# An ErpA minibinder, change by change

The target is the iron-sulfur cluster insertion protein ErpA from an Actinomycetota bacterium.

Target sequence: MSETLTHTVDLTEVARDKVRALIEAEANEELRLRIEVKTGGCSGFIYQLFFDEELSESDAVRDFNGVQVVVDMKSVPYLDGASIDYEDTIQKQGFTIDNPNAQSTCACGDSFG

Starting binder: SLSSSMSEEELYAAFLRLQEEAYREAMELFRRENGLDGEFSKEELQQIYFRAMIILRRKWKKLLAN

Here is the predicted structure of the unmutated complex.
Amino acid sequence: MSETLTHTVDLTEVARDKVRALIEAEANEELRLRIEVKTGGCSGFIYQLFFDEELSESDAVRDFNGVQVVVDMKSVPYLDGASIDYEDTIQKQGFTIDNPNAQSTCACGDSFG
Amino acid sequence: SLSSSMSEEELYAAFLRLQEEAYREAMELFRRENGLDGEFSKEELQQIYFRAMIILRRKWKKLLAN
Repeated sequence: MSETLTHTVDLTEVARDKVRALIEAEANEELRLRIEVKTGGCSGFIYQLFFDEELSESDAVRDFNGVQVVVDMKSVPYLDGASIDYEDTIQKQGFTIDNPNAQSTCACGDSFG
Repeated sequence: SLSSSMSEEELYAAFLRLQEEAYREAMELFRRENGLDGEFSKEELQQIYFRAMIILRRKWKKLLAN
């Protein structure tokens, strides 16, 4: 199969630029931003962010001007229309996830509201 | 394996523990690489956080493979 798997997760320009800077600082061009969803019992989803050097055949990849975002195919349906952003304000620093599919589920530690 | 026998609550607790471990390991590596022996600046903490995200992925995959 020669076709590339894809997903619909978006990466904002701010987040893309931050990831690029981090990959350059680590001097490892194989690093990609990975987002996974784990089901948390009967009511919730847990979002996990990583930097990952590896890909598998079951991974969907999108390129954002040289920065790649990877989602395993099992997670793709749960992340439809989601967006990854980066906050660098006085009150908050770090990656944030806006997922329109998140509903009245119990929040878990890495969840964003 | 550990991942196949753990409840969702146990898996989440393990993830949080690995996150803490990854952060601590990243701090130790950063100190060693830069000869630092004190409080980290905001910028240094940011670099440590991102390195911890790399380390966490490796630890998480290892846990799930077991």

All structures here are computer models, and every effect on binding is predicted from them rather than measured.

## Round 1: E8L+Y12Q

The model predicts that E8L+Y12Q strengthens the interface. In the binder's first helix, Glu8 lay against target Gly40 and hydrogen-bonded to the Gly41 backbone. Leu8 trades that bond for a broader fit across target Lys38, Thr39, Gly40, Ser43 and Ile46, plausibly because leucine is easier to bury than a carboxylate. Gln12, like the tyrosine before it, touches target Ile46. Both changes enter the working design.

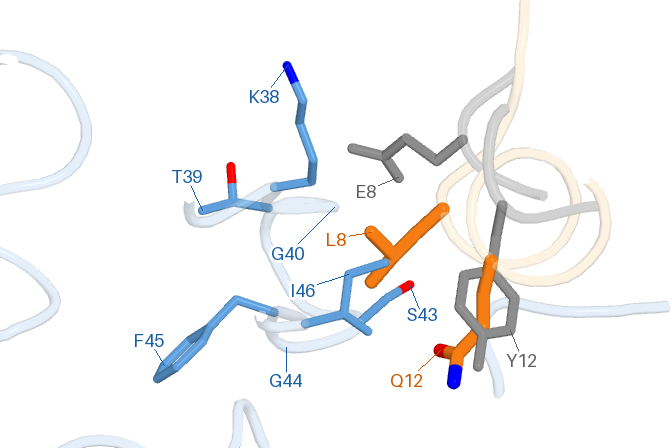
E8L+Y12Q beside target Lys38 to Gly40 and Ser43 to Ile46, with old side chains gray, new ones orange and target residues blue. The close-ups each come from a single predicted structure, whose polar contacts are dashed; the text goes by what most predictions agree on, which may be fewer bonds.

## Round 2: R57I+K61A

The predicted effect of R57I+K61A is to weaken binding sharply. In the binder's second helix, Arg57 formed salt bridges with target Glu36 and Asp52, and Lys61 with target Glu54. The variant cannot be placed reliably, but neither replacement can pair with an acid, which suggests a cause. The pair is discarded.

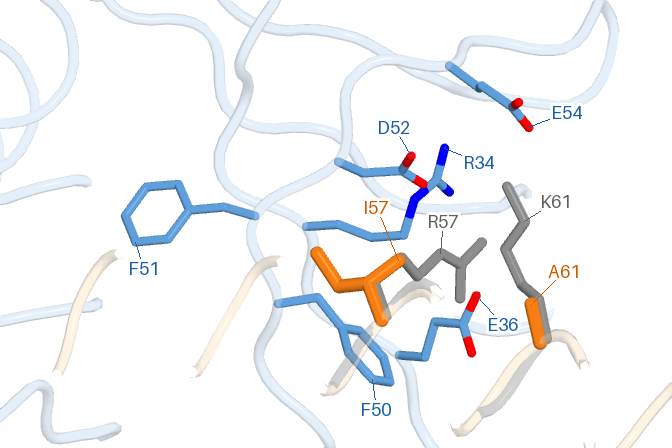
R57I+K61A overlaid on the earlier pose, near target Glu36, Asp52 and Glu54.

## Round 3: F50N+L56F+R57N

With F50N+L56F+R57N in place, the target is predicted to be engaged far worse than by the working design. Binder Phe50 rested on target Leu22 and Phe51, and binder Leu56 on the target's own Phe50. The changes make one nonpolar contact polar, enlarge another and again remove the charge of Arg57. No dependable pose emerges to separate these effects, and none is kept.

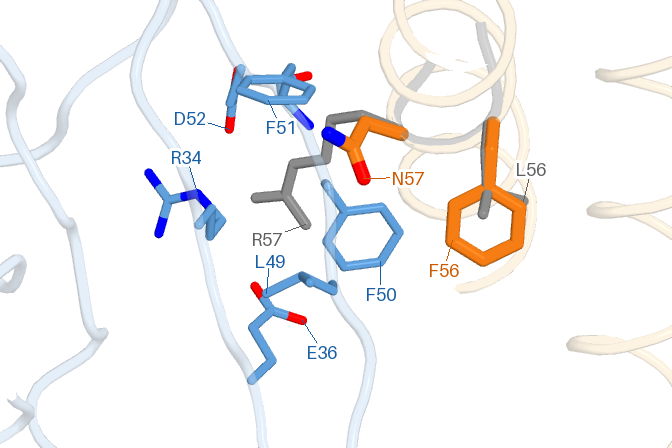
R57N and L56F overlaid on the earlier pose, near target Glu36, Phe50 and Asp52.

## Round 4: L8Y+F50N

L8Y+F50N leaves the binder's predicted hold much looser, with its placement uncertain. Tyrosine may be awkward where Leu8 fitted along target Lys38 to Gly40, and asparagine may be too polar beside target Leu22 and Phe51. Both changes are dropped.

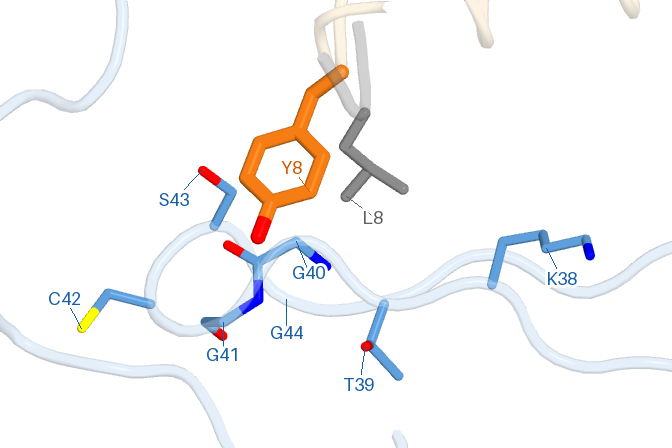
L8Y overlaid on the earlier pose, along target Lys38 to Gly44.

## Round 5: L8E+F50A

According to the model, L8E+F50A weakens the interface. The restored Glu8 only grazes target Thr39 and Gly40, whereas Ala50 still reaches target Leu22 and Phe51. Hydrogen bonds from binder Gln47 to target Glu26 and from binder Tyr49 to the target's Phe95 backbone also disappear. The contacts point more toward position 8, without proving it responsible. The working design stands.

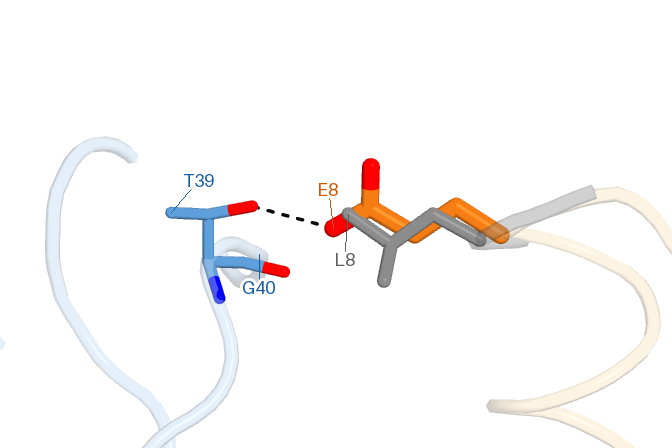
L8E near target Thr39 and Gly40, with the old binder overlaid on the new pose.

## Round 6: E43R+Y49M

What E43R+Y49M is expected to do to binding is strengthen it. Binder Tyr49 lay against target Gly94 and Phe95, with a backbone hydrogen bond to the latter; flexible, nonpolar Met49 keeps just the contact with Phe95. Position 43 has no steady partner before or after. Arginine might complement this acidic target at a distance, but the contacts do not explain the gain. Both changes are carried forward.

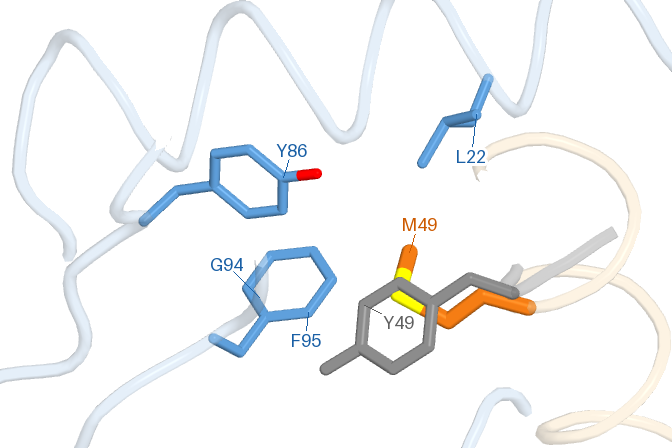
Y49M beside target Leu22, Tyr86, Gly94 and Phe95.

## Round 7: Q46D+Q47K

Once Q46D+Q47K is introduced, the modelled binder engages the target less well. Binder Asp46 turns a hydrogen bond with target Lys18 into a salt bridge. Lys47, however, finds no steady partner where Gln47 bonded to target Glu26, and binder Arg51 stops lying against that glutamate. The losses around Glu26 may outweigh the new charge pair. Neither change is retained.

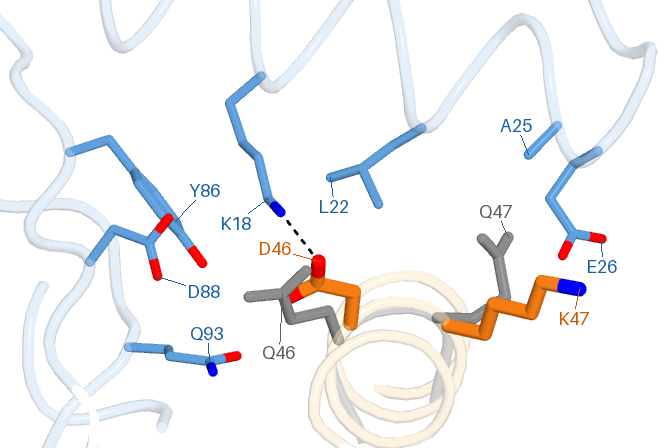
Q46D+Q47K near target Lys18, Leu22, Ala25 and Glu26.

## Round 8: F15K+M53L

F15K+M53L loosens the predicted hold relative to the working design. Binder Lys15 gives up the phenylalanine's contact with target Phe50, touching Ile46 and Gln48 and bonding to the Tyr47 backbone. Binder Leu53 keeps a backbone hydrogen bond with target Phe51 but loses methionine's contacts with target Leu49 and Phe95. The branched side chain probably fills this hydrophobic site less fully. The pair is set aside.

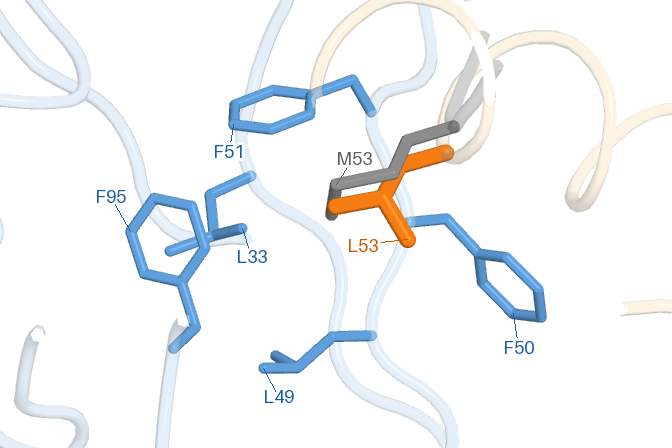
M53L among target Leu33, Leu49, Phe50, Phe51 and Phe95.

## Round 9: L8F+K61D

The model has L8F+K61D weakening the interface greatly. Binder Phe8 preserves most of leucine's contacts, missing only target Lys38. Binder Asp61 puts a negative charge beside target Glu54, where lysine made a salt bridge, and the backbone bond between binder Met53 and target Phe51 is lost. Repulsion is the likelier cause, though it is not isolated. Both changes are discarded.

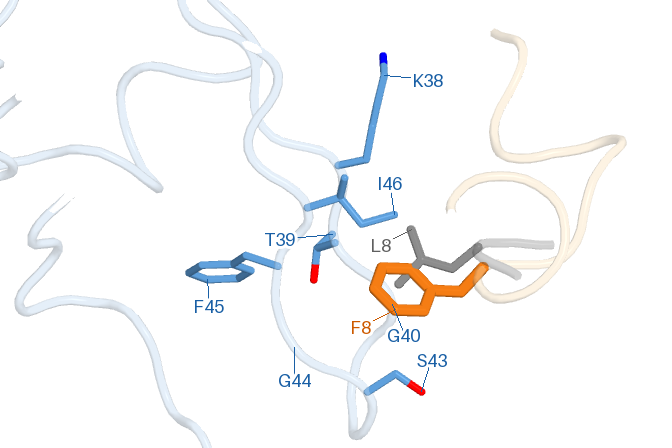
L8F beside target Lys38 to Gly40 and Ser43 to Ile46.

## Round 10: R51Q+I54L+L56F

The computed effect of R51Q+I54L+L56F is much weaker binding. Glutamine cannot reproduce the salt bridge from binder Arg51 to target Glu26, while the other changes reshape side chains that met target Leu31 and Phe50. Without a trustworthy pose, lost charge and poor fit cannot be told apart. The working design is unchanged.

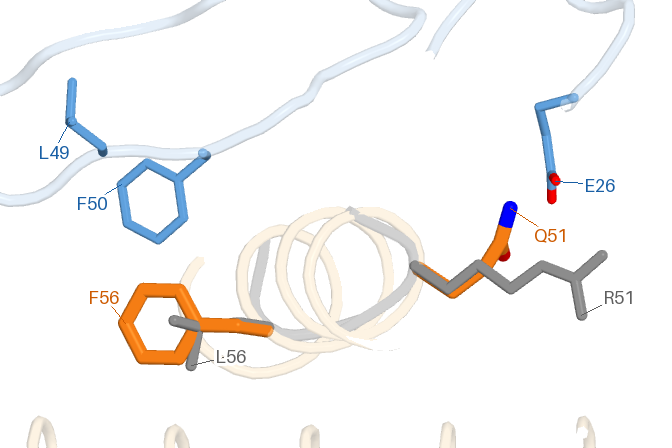
L56F and R51Q overlaid on the earlier pose, near target Glu26, Leu49 and Phe50.

## Round 11: Q12Y+Q47R

With Q12Y+Q47R, the target is predicted to be engaged about as well as before. Binder Tyr12 touches target Ile46 just as glutamine did. Binder Arg47 replaces the hydrogen bond to target Glu26 with a salt bridge and also leans on target Ala25. Keeping a partner for Glu26 may matter more than the kind of bond. With no clear gain, the pair is not adopted.

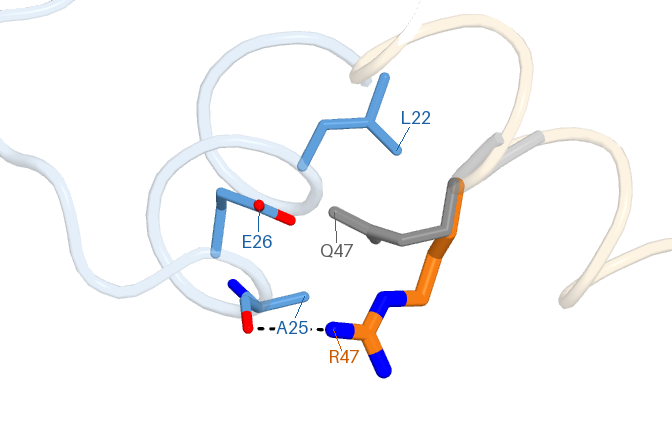
Q47R beside target Leu22, Ala25 and Glu26.

## Round 12: Q47E+R58W

Q47E+R58W leaves the computed grip looser. Binder Gln47 had a hydrogen bond to target Glu26, and binder Arg58 a salt bridge to target Glu53; neither replacement makes steady contact. An acid and an indole are plausibly poor substitutes opposite these carboxylates. Binder Leu8 also slips off target Lys38 and Ile46. The changes are dropped.

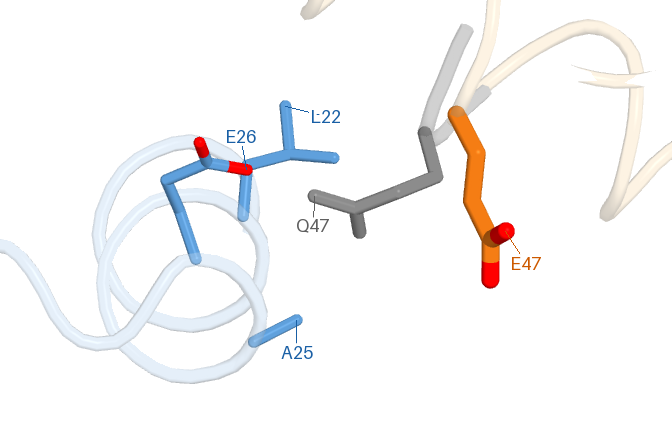
Q47E near target Leu22, Ala25 and Glu26.

## Round 13: I54R+K61M

The model indicates that I54R+K61M severely weakens the interface, and it cannot settle on a pose. Binder Ile54 rested on target Leu31, an unpromising neighbor for a charged group, and Met61 cannot keep lysine's salt bridge to target Glu54. Either could be costly, and neither is kept.

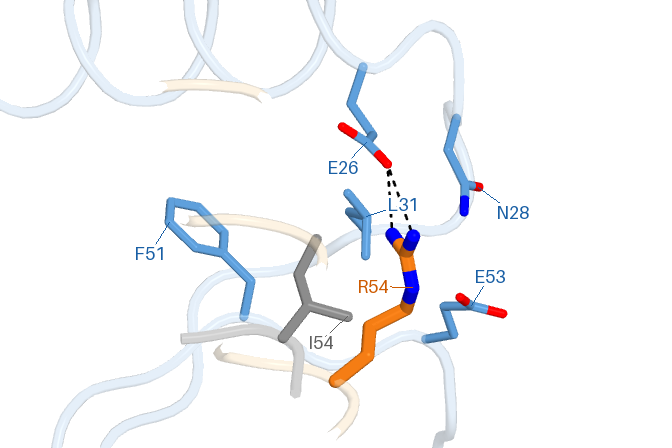
I54R near target Glu26, Leu31, Phe51 and Glu53.

## Round 14: E9Y+R57W

E9Y+R57W is expected to weaken binding drastically, leaving no reliable placement. Binder Glu9 had no steady target contact, so suspicion falls on Trp57. Its rings offer bulk but no charge for target Glu36 and Asp52, which arginine paired with despite the nearby positive charge of target Arg34. The working design stays.

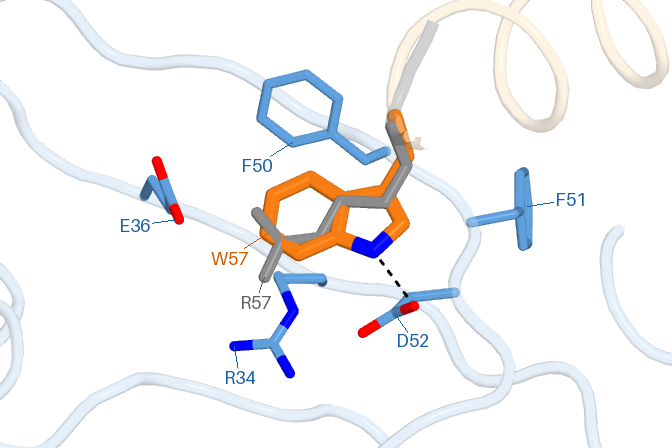
R57W near target Arg34, Glu36, Phe50 and Asp52.

## Round 15: F15N+I54L

Carrying F15N+I54L, the binder is predicted to engage the target less well. Binder Asn15 touches target Ile46 and hydrogen-bonds to Gln48, giving up the aromatic contact with Phe50. Binder Leu54 meets target Phe51 instead of Leu31. In the first helix, Leu11 takes over target Lys38 and Thr39 as Leu8 moves to target Phe45. The contacts single out no cause, and the pair is not taken up.

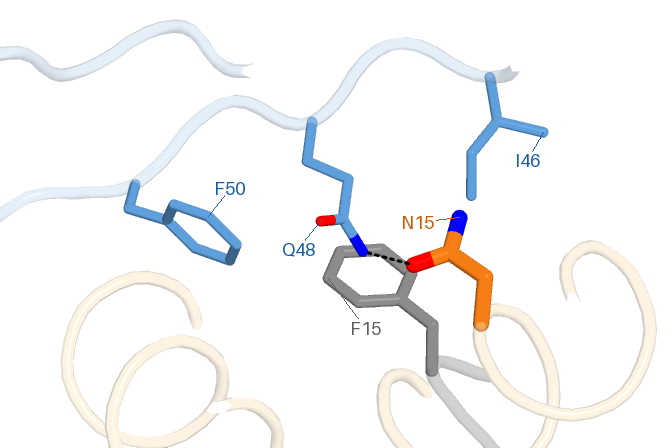
F15N beside target Ile46, Gln48 and Phe50.

## Round 16: F15N+Q46D+F50A

F15N+Q46D+F50A makes the predicted hold tighter than that of the working design, and the pose shifts. Binder Phe50 had spread across target Leu22, Ile23, Glu26, Leu31 and Phe51; Ala50 touches only Leu22 and Phe51. Binder Asp46 forms a salt bridge with target Lys18 and reaches Leu22. Asn15 rests on target Ile46, with Leu8 and Leu11 rearranged as in round 15.

Each of these changes appeared earlier in a weaker variant, so their value seems to depend on their company. Removing two bulky rings may let the helices reseat, although no change can be credited alone. All three are carried forward.

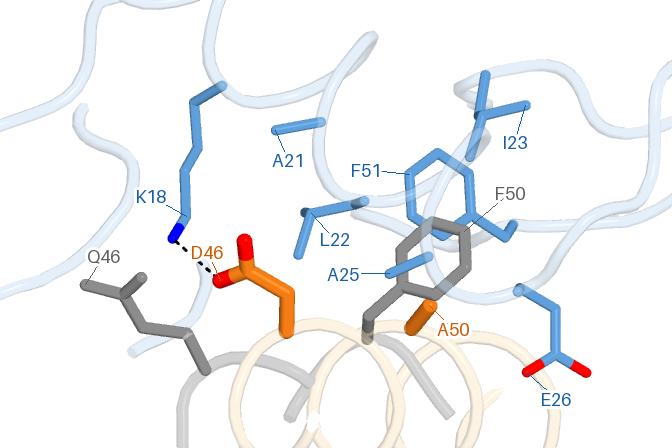
F50A and Q46D near target Lys18, Leu22, Glu26 and Phe51.

## Round 17: R51H+R57M+W60S

In the model, R51H+R57M+W60S weakens the interface substantially. Binder His51 hydrogen-bonds to target Glu26 in place of a salt bridge. Met57 still lies against target Arg34, Phe50 and Asp52, but arginine's salt bridges to Glu36, Asp52 and Glu54 are gone. Ser60 loses tryptophan's contacts with target Ile46 and Gln48. Lost charge and lost surface probably both count, and the changes are discarded.

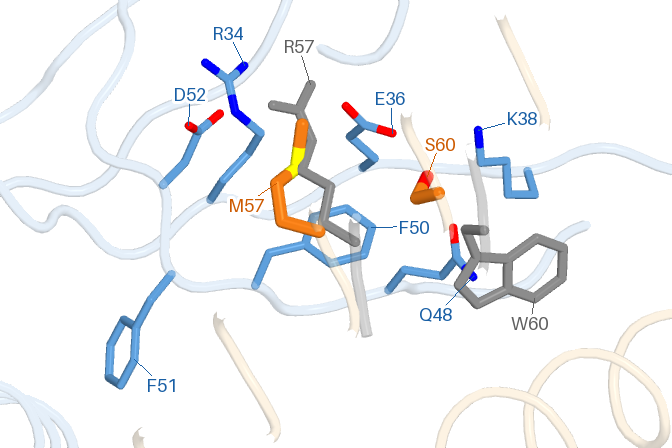
R57M and W60S near target Glu36, Gln48, Phe50 and Asp52.

## Round 18: S7Y+M49V+R57I

The expected effect of S7Y+M49V+R57I is far weaker binding. Binder Ser7, in a loop, only brushed target Gly40, and tyrosine finds no steady partner. The shorter Val49 keeps target Leu22 and Phe112 but misses Phe95. Ile57 touches target Phe50 and Asp52 without any salt bridge, again suggesting that nonpolar contact cannot stand in for this arginine. None is retained.

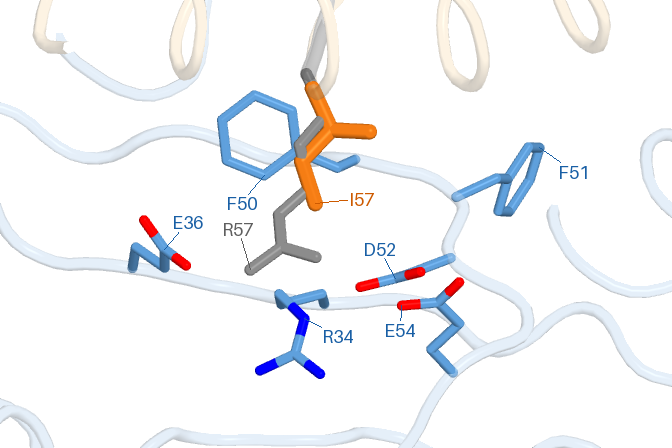
R57I near target Glu36, Phe50, Asp52 and Glu54.

## The resulting design

The best design is that of round 16, carrying E8L+Y12Q+F15N+E43R+Q46D+Y49M+F50A. It is predicted to bind far better than the starting binder, with a confidently modelled interface.

Final binder: SLSSSMSLEELQAANLRLQEEAYREAMELFRRENGLDGEFSKRELDQIMARAMIILRRKWKKLLAN

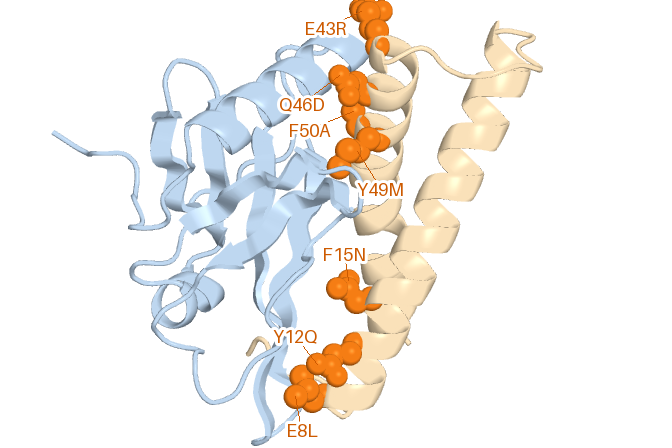
The final complex, with the target pale blue, the binder pale orange and side chains that differ from the start as orange spheres.

## What ErpA wants from a binder

The predictions favor a nonpolar center along the binder's second helix. Flexible methionines at 49 and 53 reach target Phe95 and Phe112, Ile54 meets target Leu31 and Phe51, and Leu56 and Trp60 cover target Phe50. Alanine suffices at binder position 50 when accompanied by Asn15 and Asp46. In the first helix, leucine is favored at 8 and shares the target's Lys38 to Ile46 stretch with Leu11.

Around this center, the predictions favor complementary charges: binder Arg57 against target Glu36, Asp52 and Glu54, Lys61 against Glu54, Arg51 against Glu26, and Asp46 against Lys18. Every variant lacking Arg57, Lys61 or Arg51 is predicted to bind far worse, though always with other changes present. Glutamine or arginine appears acceptable at binder position 47.

The models argue against removing those positive charges, placing acids opposite the target's glutamates, shortening the methionines, or putting larger aromatic groups at binder positions 8 and 56. They also favor judging changes in combination, since side chains found in weaker variants can belong together in a better one.